# Fitting a minibinder to an acidic face of caffeoyl-CoA O-methyltransferase

A surface rich in aspartate and glutamate poses a chemical problem: its charged groups are comfortable in water, and a binder that covers them must compensate for the water it displaces. This site on caffeoyl-CoA O-methyltransferase from Acidimicrobiales mixed such acids with nonpolar side chains, across helices and a neighboring strand.

Target sequence: MRWIQMDDSVFEYVQRHANPSHDPVSEQLAATTQERWADRAGMNIGPDQGHFLEMMVAITGAELVVEVGTFTGMSALWMARALPEHGRMVCFDITDQYLDIATEAWDAAGVTDRIEMVIGPAADRIAEYDFDRPIDLAFVDADKPGYQSYLDLLLPRLSDRGVIVVDNVLWSGAVVGDEAQDESTVALRAFNDGVAERDDVVAVMLPIGDGVTMIRRR

Starting minibinder, 67 residues: GKRIRLIELERIPFEAGGQTYRLGLFLWHVRDPDSEEDEYVLLLLVRNLDSGRVVYRYRESFRAPRR

Modelled complex:
């Protein structure tokens, strides 16, 4: 079986060949996140996942996008820029403490008015939220033990062509085998196994960033 | 849970020291269904339009009876 090993040189080649290959707004958000929240800056998605998410919104024509895990607003930035004129995002996060840094980036992209934030434990907030239309795309990038709950809550609310994208499913390789036993790795391993075994979804895992799984209803 | 939506956006350009800036005013409405008052978060950002960088930030929040 052939596989390309992703190292820094391959990653840089991929980034140079994105179009556009430079994105000043997301680069500035990454820099501001590093400056103000250095201990958490690794939570931002990379530009490879950003381009992927932006493309997903564009090609699906998504009008309602949901995100679980907003942080400083990086993934929302990428996805909201690809929304059609009447498109909206609903972003779930446990905290609003990053609202100012996210506002800076969203303003630079002109998407601030397309984004609503819902604060609190995401499973509770999703369960109670009155979505006035089906979800066309959902991005899950929050606490790993919650992933199963978020999937179960979002899946019945998808539009006919709706897709759930789940981030960090490879966890830097820690999910492979059973050596790592920390809570997040155990939860992700169980989540990945469950997705592979259930008969009500179609799913593919892609090695973009720290791994994403795309999931739709069968 | 709290729902946060942008309800006002103003952008006022100005010049200083040979450079162009933009004052951005953002009023975020924070609705807590378990409260009779809402919270409002006012953000002011001054962006240097020549560089794209934010050079001044101000945040204030206040509560007011629900309208």
């Amino acid at each position: 079986m052939r596989w390309i090993q992703m190292d820094d040189s391959v990653f840089e080649y991929v980034q140079r060949h994105a179009n556009p290959s430079h994105d000043p707004v997301s680069e500035q958000l990454a820099a501001t996140t590093q400056e103000r929240w250095a201990d958490r800056a690794g939570m931002n998605i990379g530009p490879d996942q950003g381009h992927f998410l932006e493309m997903m919104v564009a090609i699906t024509g998504a009008e309602l996008v949901v995100e679980v895990g907003t942080f400083t607003g990086m993934s929302a930035l990428w996805m909201a820029r690809a929304l059609p004129e009447h498109g909206r995002m609903v972003c779930f996060d446990i905290t609003d403490q990053y609202l100012d840094i996210a506002t800076e980036a969203w303003d630079a992209a002109g998407v601030t008015d397309r984004i609503e934030m819902v604060i609190g434990p995401a499973a509770d907030r999703i369960a109670e939220y009155d979505f006035d239309r089906p979800i066309d795309l959902a991005f899950v990038d929050a606490d790993k033990p919650g992933y199963q709950s978020y999937l179960d809550l979002l899946l019945p609310r998808l539009s006919d062509r709706g897709v759930i994208v789940v981030d960090n499913v490879l966890w830097s390789g820690a999910v492979v085998g059973d050596e790592a036993q920390d809570e997040s790795t155990v939860a992700l391993r169980a989540f990945n196994d469950g997705v592979a075994e259930r008969d009500d979804v179609v799913a593919v895992m892609l090695p973009i960033g720290d791994g994403v799984t795309m999931i739709r209803r069968r | 849970g709290k729902r946060i939506r942008l309800i006002e956006l103003e952008r006022i350009p100005f010049e200083a020291g040979g450079q162009t800036y933009r004052l951005g005013l953002f009023l975020w409405h924070v609705r807590d269904p378990d409260s009779e008052e809402d919270e409002y978060v006012l953000l002011l950002l001054v962006r240097n339009l020549d560089s794209g960088r934010v050079v001044y930030r101000y945040r204030e929040s206040f509560r007011a009876p629900r309208r």

All structures and binding outcomes here were computed, and none has been measured. Each round compared a single mutation with the working design, the highest-ranked variant up to that point.

## Round 1: V54K

Binder V54, on strand 4, rested against target E104. With lysine there, the variant ranked lower and was set aside. K54 formed a salt bridge with E104 but lay near the target's positive R36, and binder R47 lost its bridge to target D107. Those costs probably outweighed the new pairing.

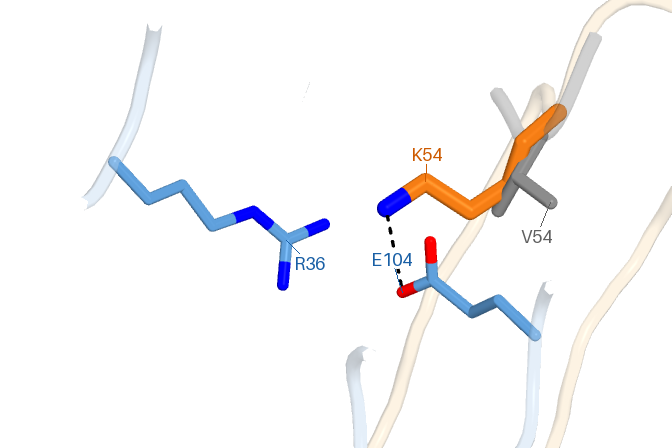
V54K beside target R36 and E104, with the old side chain gray, the new one orange and target residues blue. Here and below, any dashes link polar atoms that lie close in one sampled model; the text counts only contacts that most of the models share.

## Round 2: F26E

Glutamate replaced binder F26, a strand 2 residue lying against target T103 and D107. Predicted binding was far worse, so phenylalanine stayed. The complex could not be modelled reliably, but putting a carboxylate beside D107 would plausibly trade nonpolar contact for repulsion.

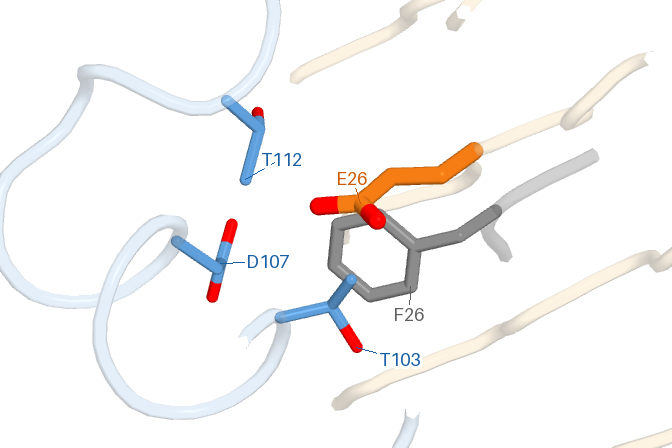
F26E with target T103, D107 and T112.

## Round 3: R47M

On strand 3, binder R47 hydrogen-bonded to the backbone of target E104, paired with D107 and touched A108. The methionine variant ranked lower and was dropped. M47 held no stable contact, and a new bridge from binder R59 to target D96 apparently could not replace the lost polar interactions.

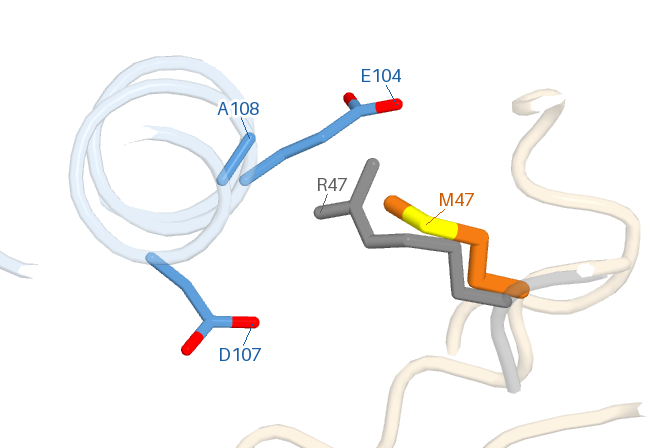
R47M with target E104, D107 and A108.

## Round 4: G24S

Binder G24, on strand 2, had no consistent contact with the target. Serine was predicted to bind better, and G24S entered the working design. S24 only grazed target D107, while binder R59 gained a salt bridge to target D100. The benefit may have been indirect, since replacing flexible glycine often steadies a strand.

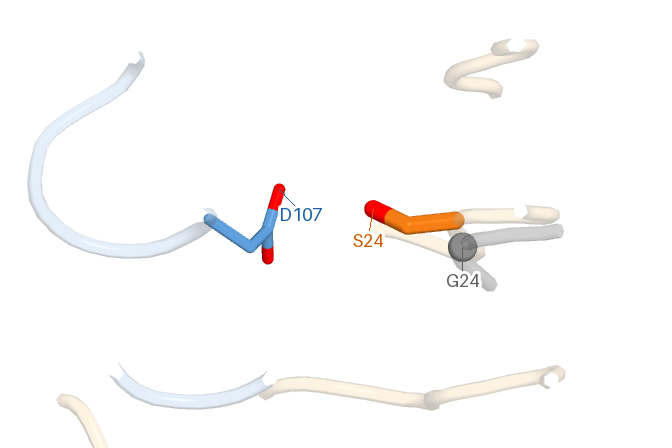
G24S with target D107.

## Round 5: W28Y

Binder W28, on strand 2, nestled against target L99, T103, W106 and T112 and hydrogen-bonded to T103. Changing it to tyrosine lowered the ranking, so tryptophan remained. Y28 kept the L99 and T103 interactions but not those with W106 and T112, and salt bridges from binder K2 and R59 disappeared. The smaller ring probably covered less of the target in this pose.

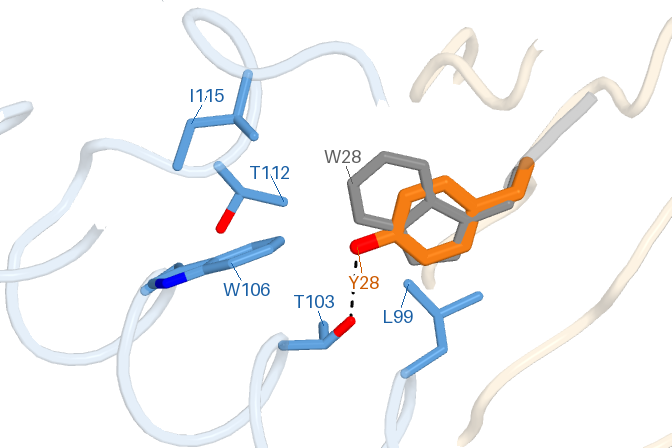
W28Y among target L99, T103, W106, T112 and I115.

## Round 6: R59A

Alanine replaced binder R59, which reached from strand 4 to pair with target D100. The variant was predicted to bind worse and was not kept. A59 made no lasting contact, suggesting that the salt bridge had been useful in this design.

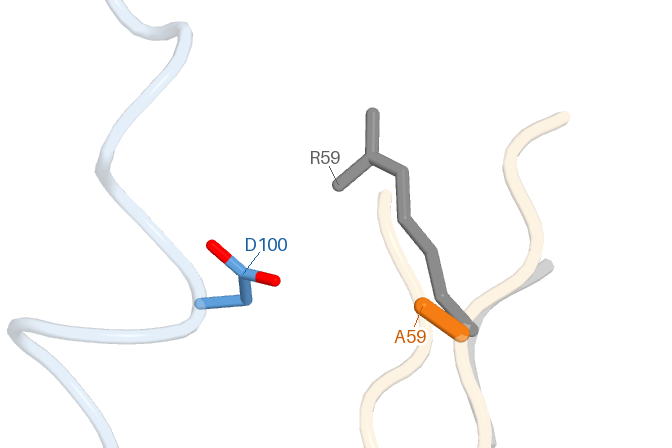
R59A with target D100.

## Round 7: F26I

Binder F26, by now touching target T103, D107 and T112, was changed to isoleucine. This variant ranked far higher and became the working design. I26 retained T103 and D107, while binder I4 gained contact with target L99, and binder L45 with D107. Isoleucine is compact and suits strands, so it may have let the sheet settle more snugly on the target helix.

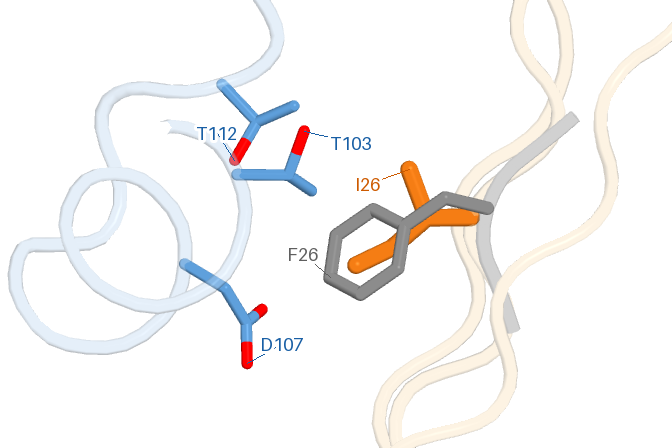
F26I with target T103, D107 and T112.

## Round 8: I26R

Arginine took the place of binder I26, which sat against target T103 and D107. The ranking fell sharply, and isoleucine was retained. No trustworthy binding arrangement emerged. Together with F26E, this suggested that the position tolerated charge of either sign poorly, even with an acid nearby.

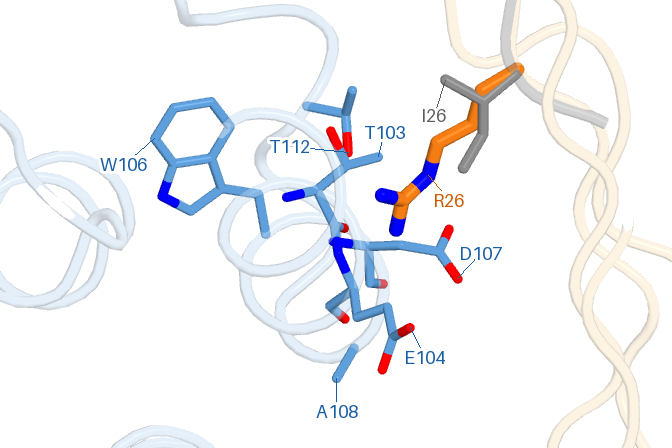
I26R laid onto the earlier design's pose, with target T103, E104, W106, D107, A108 and T112.

## Round 9: E8P

Binder E8, on strand 1, made no persistent contact with the target. Proline improved predicted binding, and E8P was carried forward. P8 leaned on target D113, while binder L6 shifted from D113 to target T103 and W106. Binder W28 gained contact with target D100, although binder I4 lost its packing against target M117 and binder R5 its bridge to target E116. Proline may have reshaped the strand favorably, and removing a negative charge could also have helped.

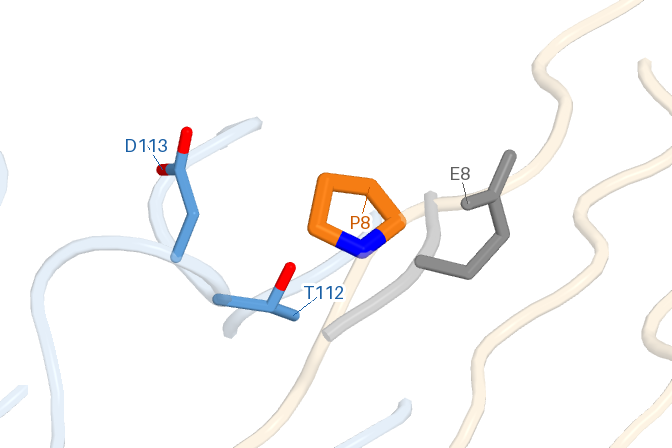
E8P with target T112 and D113, the old binder laid onto the new pose.

## Round 10: S24A

In the working design, binder S24 now hydrogen-bonded to target D107. Alanine ranked about the same, so serine stayed. A24 merely brushed D107, but binder R22 and R47 formed salt bridges to it. Either these compensated, or having a small side chain in place of glycine mattered more than the hydroxyl.

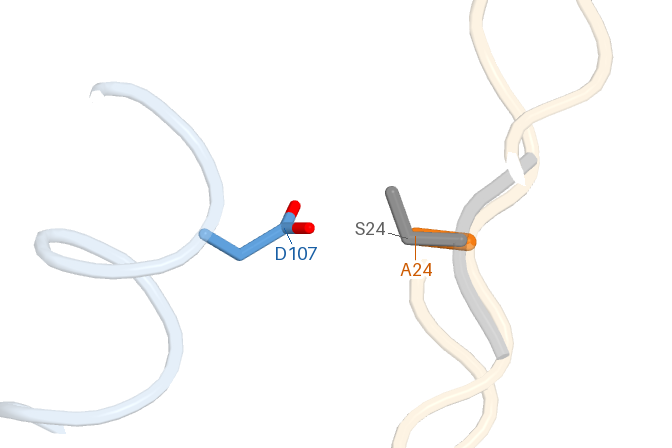
S24A with target D107.

## Round 11: R57A

Binder R57, on strand 4, lay against target E104 and paired with it, close to target R36. Trimming it to alanine left predicted binding essentially unchanged, and the mutation was not adopted. A57 had no regular partner, while binder L43 gained contact with target T103. Losing an attraction and a repulsion together may have balanced out.

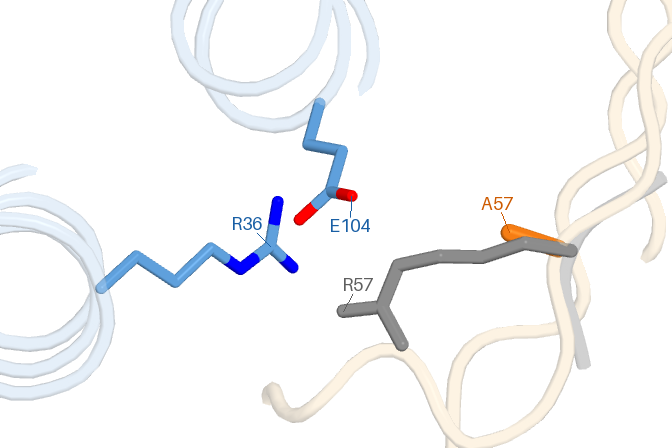
R57A with target R36 and E104.

## Round 12: G52E

Glutamate replaced binder G52, a strand 4 residue that skimmed target Q28. The two designs ranked about level, and glycine remained. E52 rested against target P24 and Q28, but this extra contact, probably peripheral, brought no evident advantage.

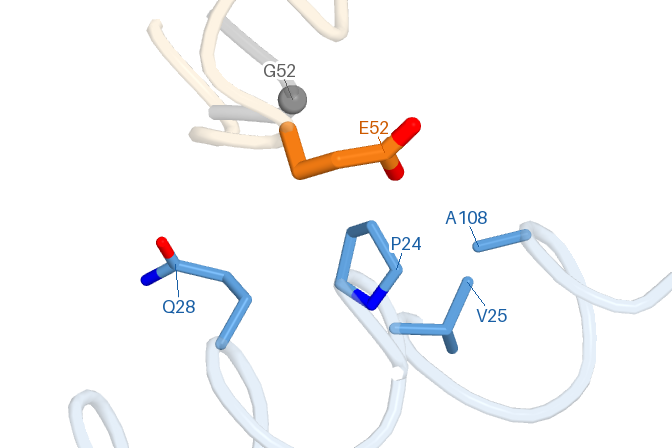
G52E with target P24, V25, Q28 and A108.

## Round 13: W28Y

Tyrosine was tried again at binder W28, which now touched target L99 and D100 and hydrogen-bonded to T103. This time predicted binding was comparable, and tryptophan stayed. Y28 contacted L99 and T103 and hydrogen-bonded to D100 and T103, while binder I4 and L43 gained packing. Since round 5, binder L6 had taken over target W106 and T112, which may explain why the larger ring mattered less.

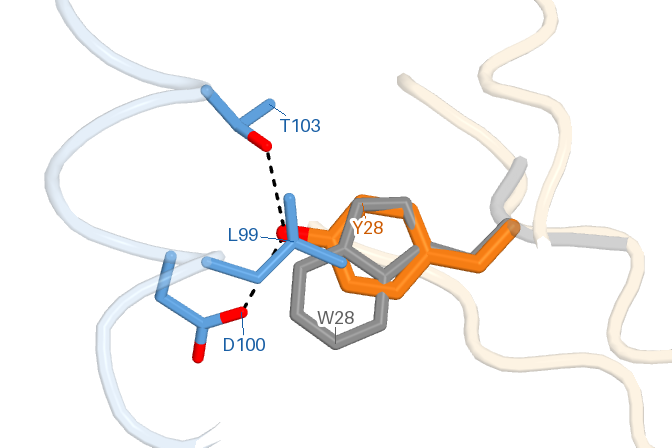
W28Y with target L99, D100 and T103.

## Round 14: R11K

Binder R11, on strand 1, held target D107 through a salt bridge and a hydrogen bond to its backbone. Lysine made no clear difference to the ranking and was not carried forward. K11 preserved both interactions, so either cation seemed adequate. Elsewhere, binder R22 paired with D107, and binder R5 paired with target E116 while approaching the like-charged target R88.

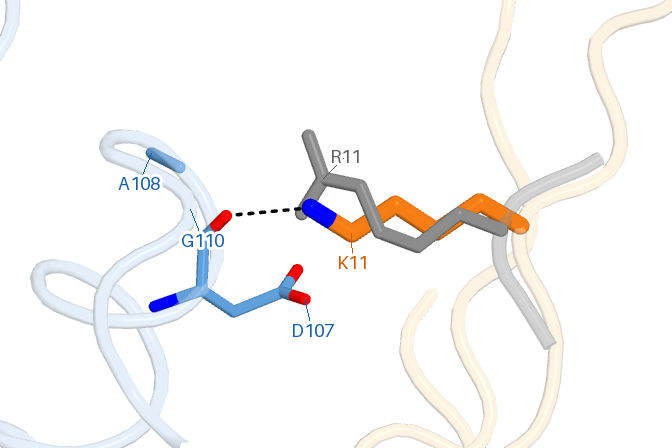
R11K with target D107, A108 and G110.

## Round 15: R53Y

On strand 4, binder R53 formed a salt bridge with target E35. The tyrosine variant was predicted to bind about as well, leaving the working design unchanged. Y53 lay against target Q28 instead, perhaps exchanging one modest interaction for another.

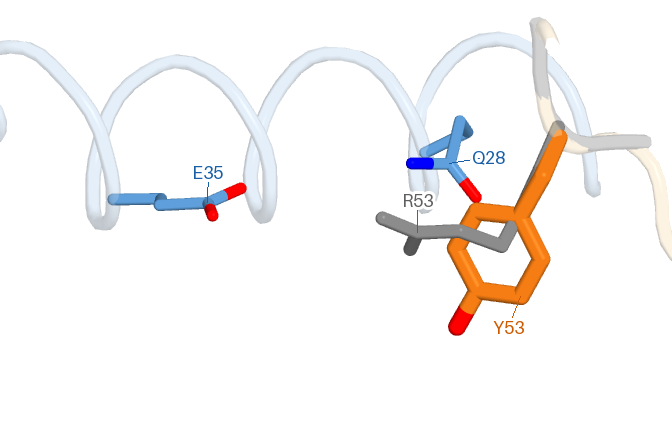
R53Y with target Q28 and E35.

## Round 16: K2R

Binder K2, on strand 1, paired with target D96 and met target I119 through both packing and a backbone hydrogen bond. With arginine the ranking hardly moved, so lysine was kept. R2 lost the packing but retained the salt bridge and backbone bond, which were probably the more important features.

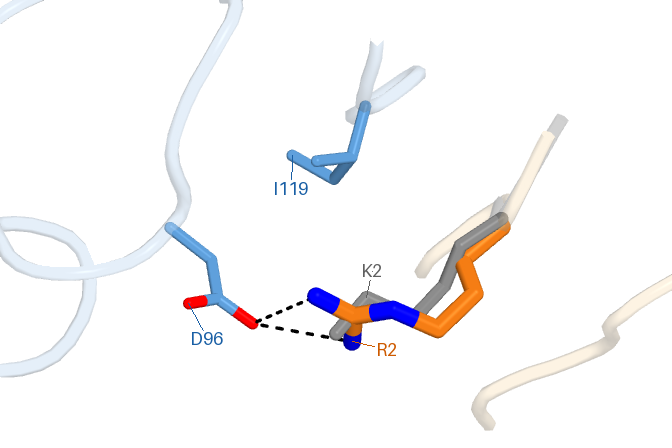
K2R with target D96 and I119.

## Round 17: R22M

Methionine replaced binder R22, a strand 2 residue in faint contact with target D107 and A108. The variant ranked much as before and was not adopted. M22 made no sustained contact, consistent with the position contributing little in this pose.

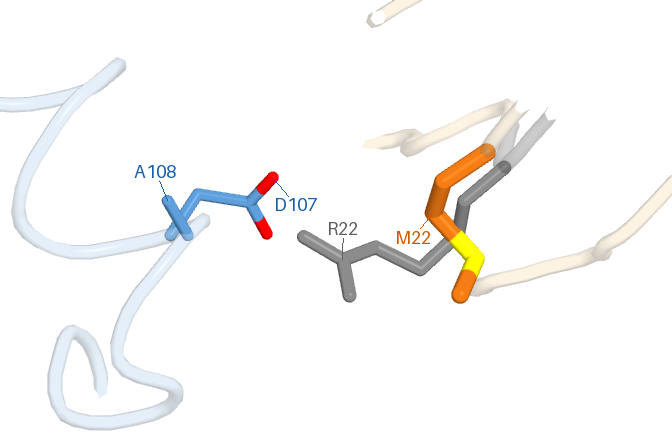
R22M with target D107 and A108.

## The design with E8P, G24S and F26I

The best design in the series combined these three mutations. It ranked far higher than the start, and its interface was predicted with confidence.

Final sequence: GKRIRLIPLERIPFEAGGQTYRLSLILWHVRDPDSEEDEYVLLLLVRNLDSGRVVYRYRESFRAPRR

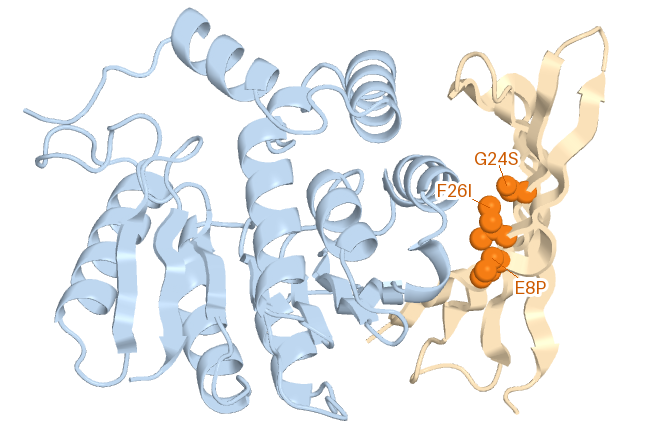
The whole final complex, with the target pale blue, the binder pale orange and the side chains of P8, S24 and I26 as orange spheres.

## What this target wants from a binder

The predictions favored an uncharged center against the target helix bearing T103 and D107. Binder position 26 was the most sensitive one tested: isoleucine ranked far above phenylalanine, and both charged replacements ranked far lower. Around it, the favored pattern was a small serine or alanine at 24, proline at 8 and an aromatic ring at 28, where tyrosine matched tryptophan only in the later background. Binder I4, L6 and L45 added nonpolar contact, though none was mutated.

Polar contacts surrounded this center. The backbones of binder residues 2 and 4 paired with target I119 and M117, binder R3 bridged to target E116, and either lysine or arginine served at binder positions 2 and 11, facing target D96 and D107. Binder R47 and R59 were worth keeping when tested, although R59 was absent from the final interface. Binder positions 22, 52, 53 and 57 tolerated the substitutions tried.

The predictions argued against charge at binder position 26, against removing the polar head of R47, and against lysine at 54 near target R36. Even on this acidic surface, they favored positive charge only in particular places around a compact nonpolar patch.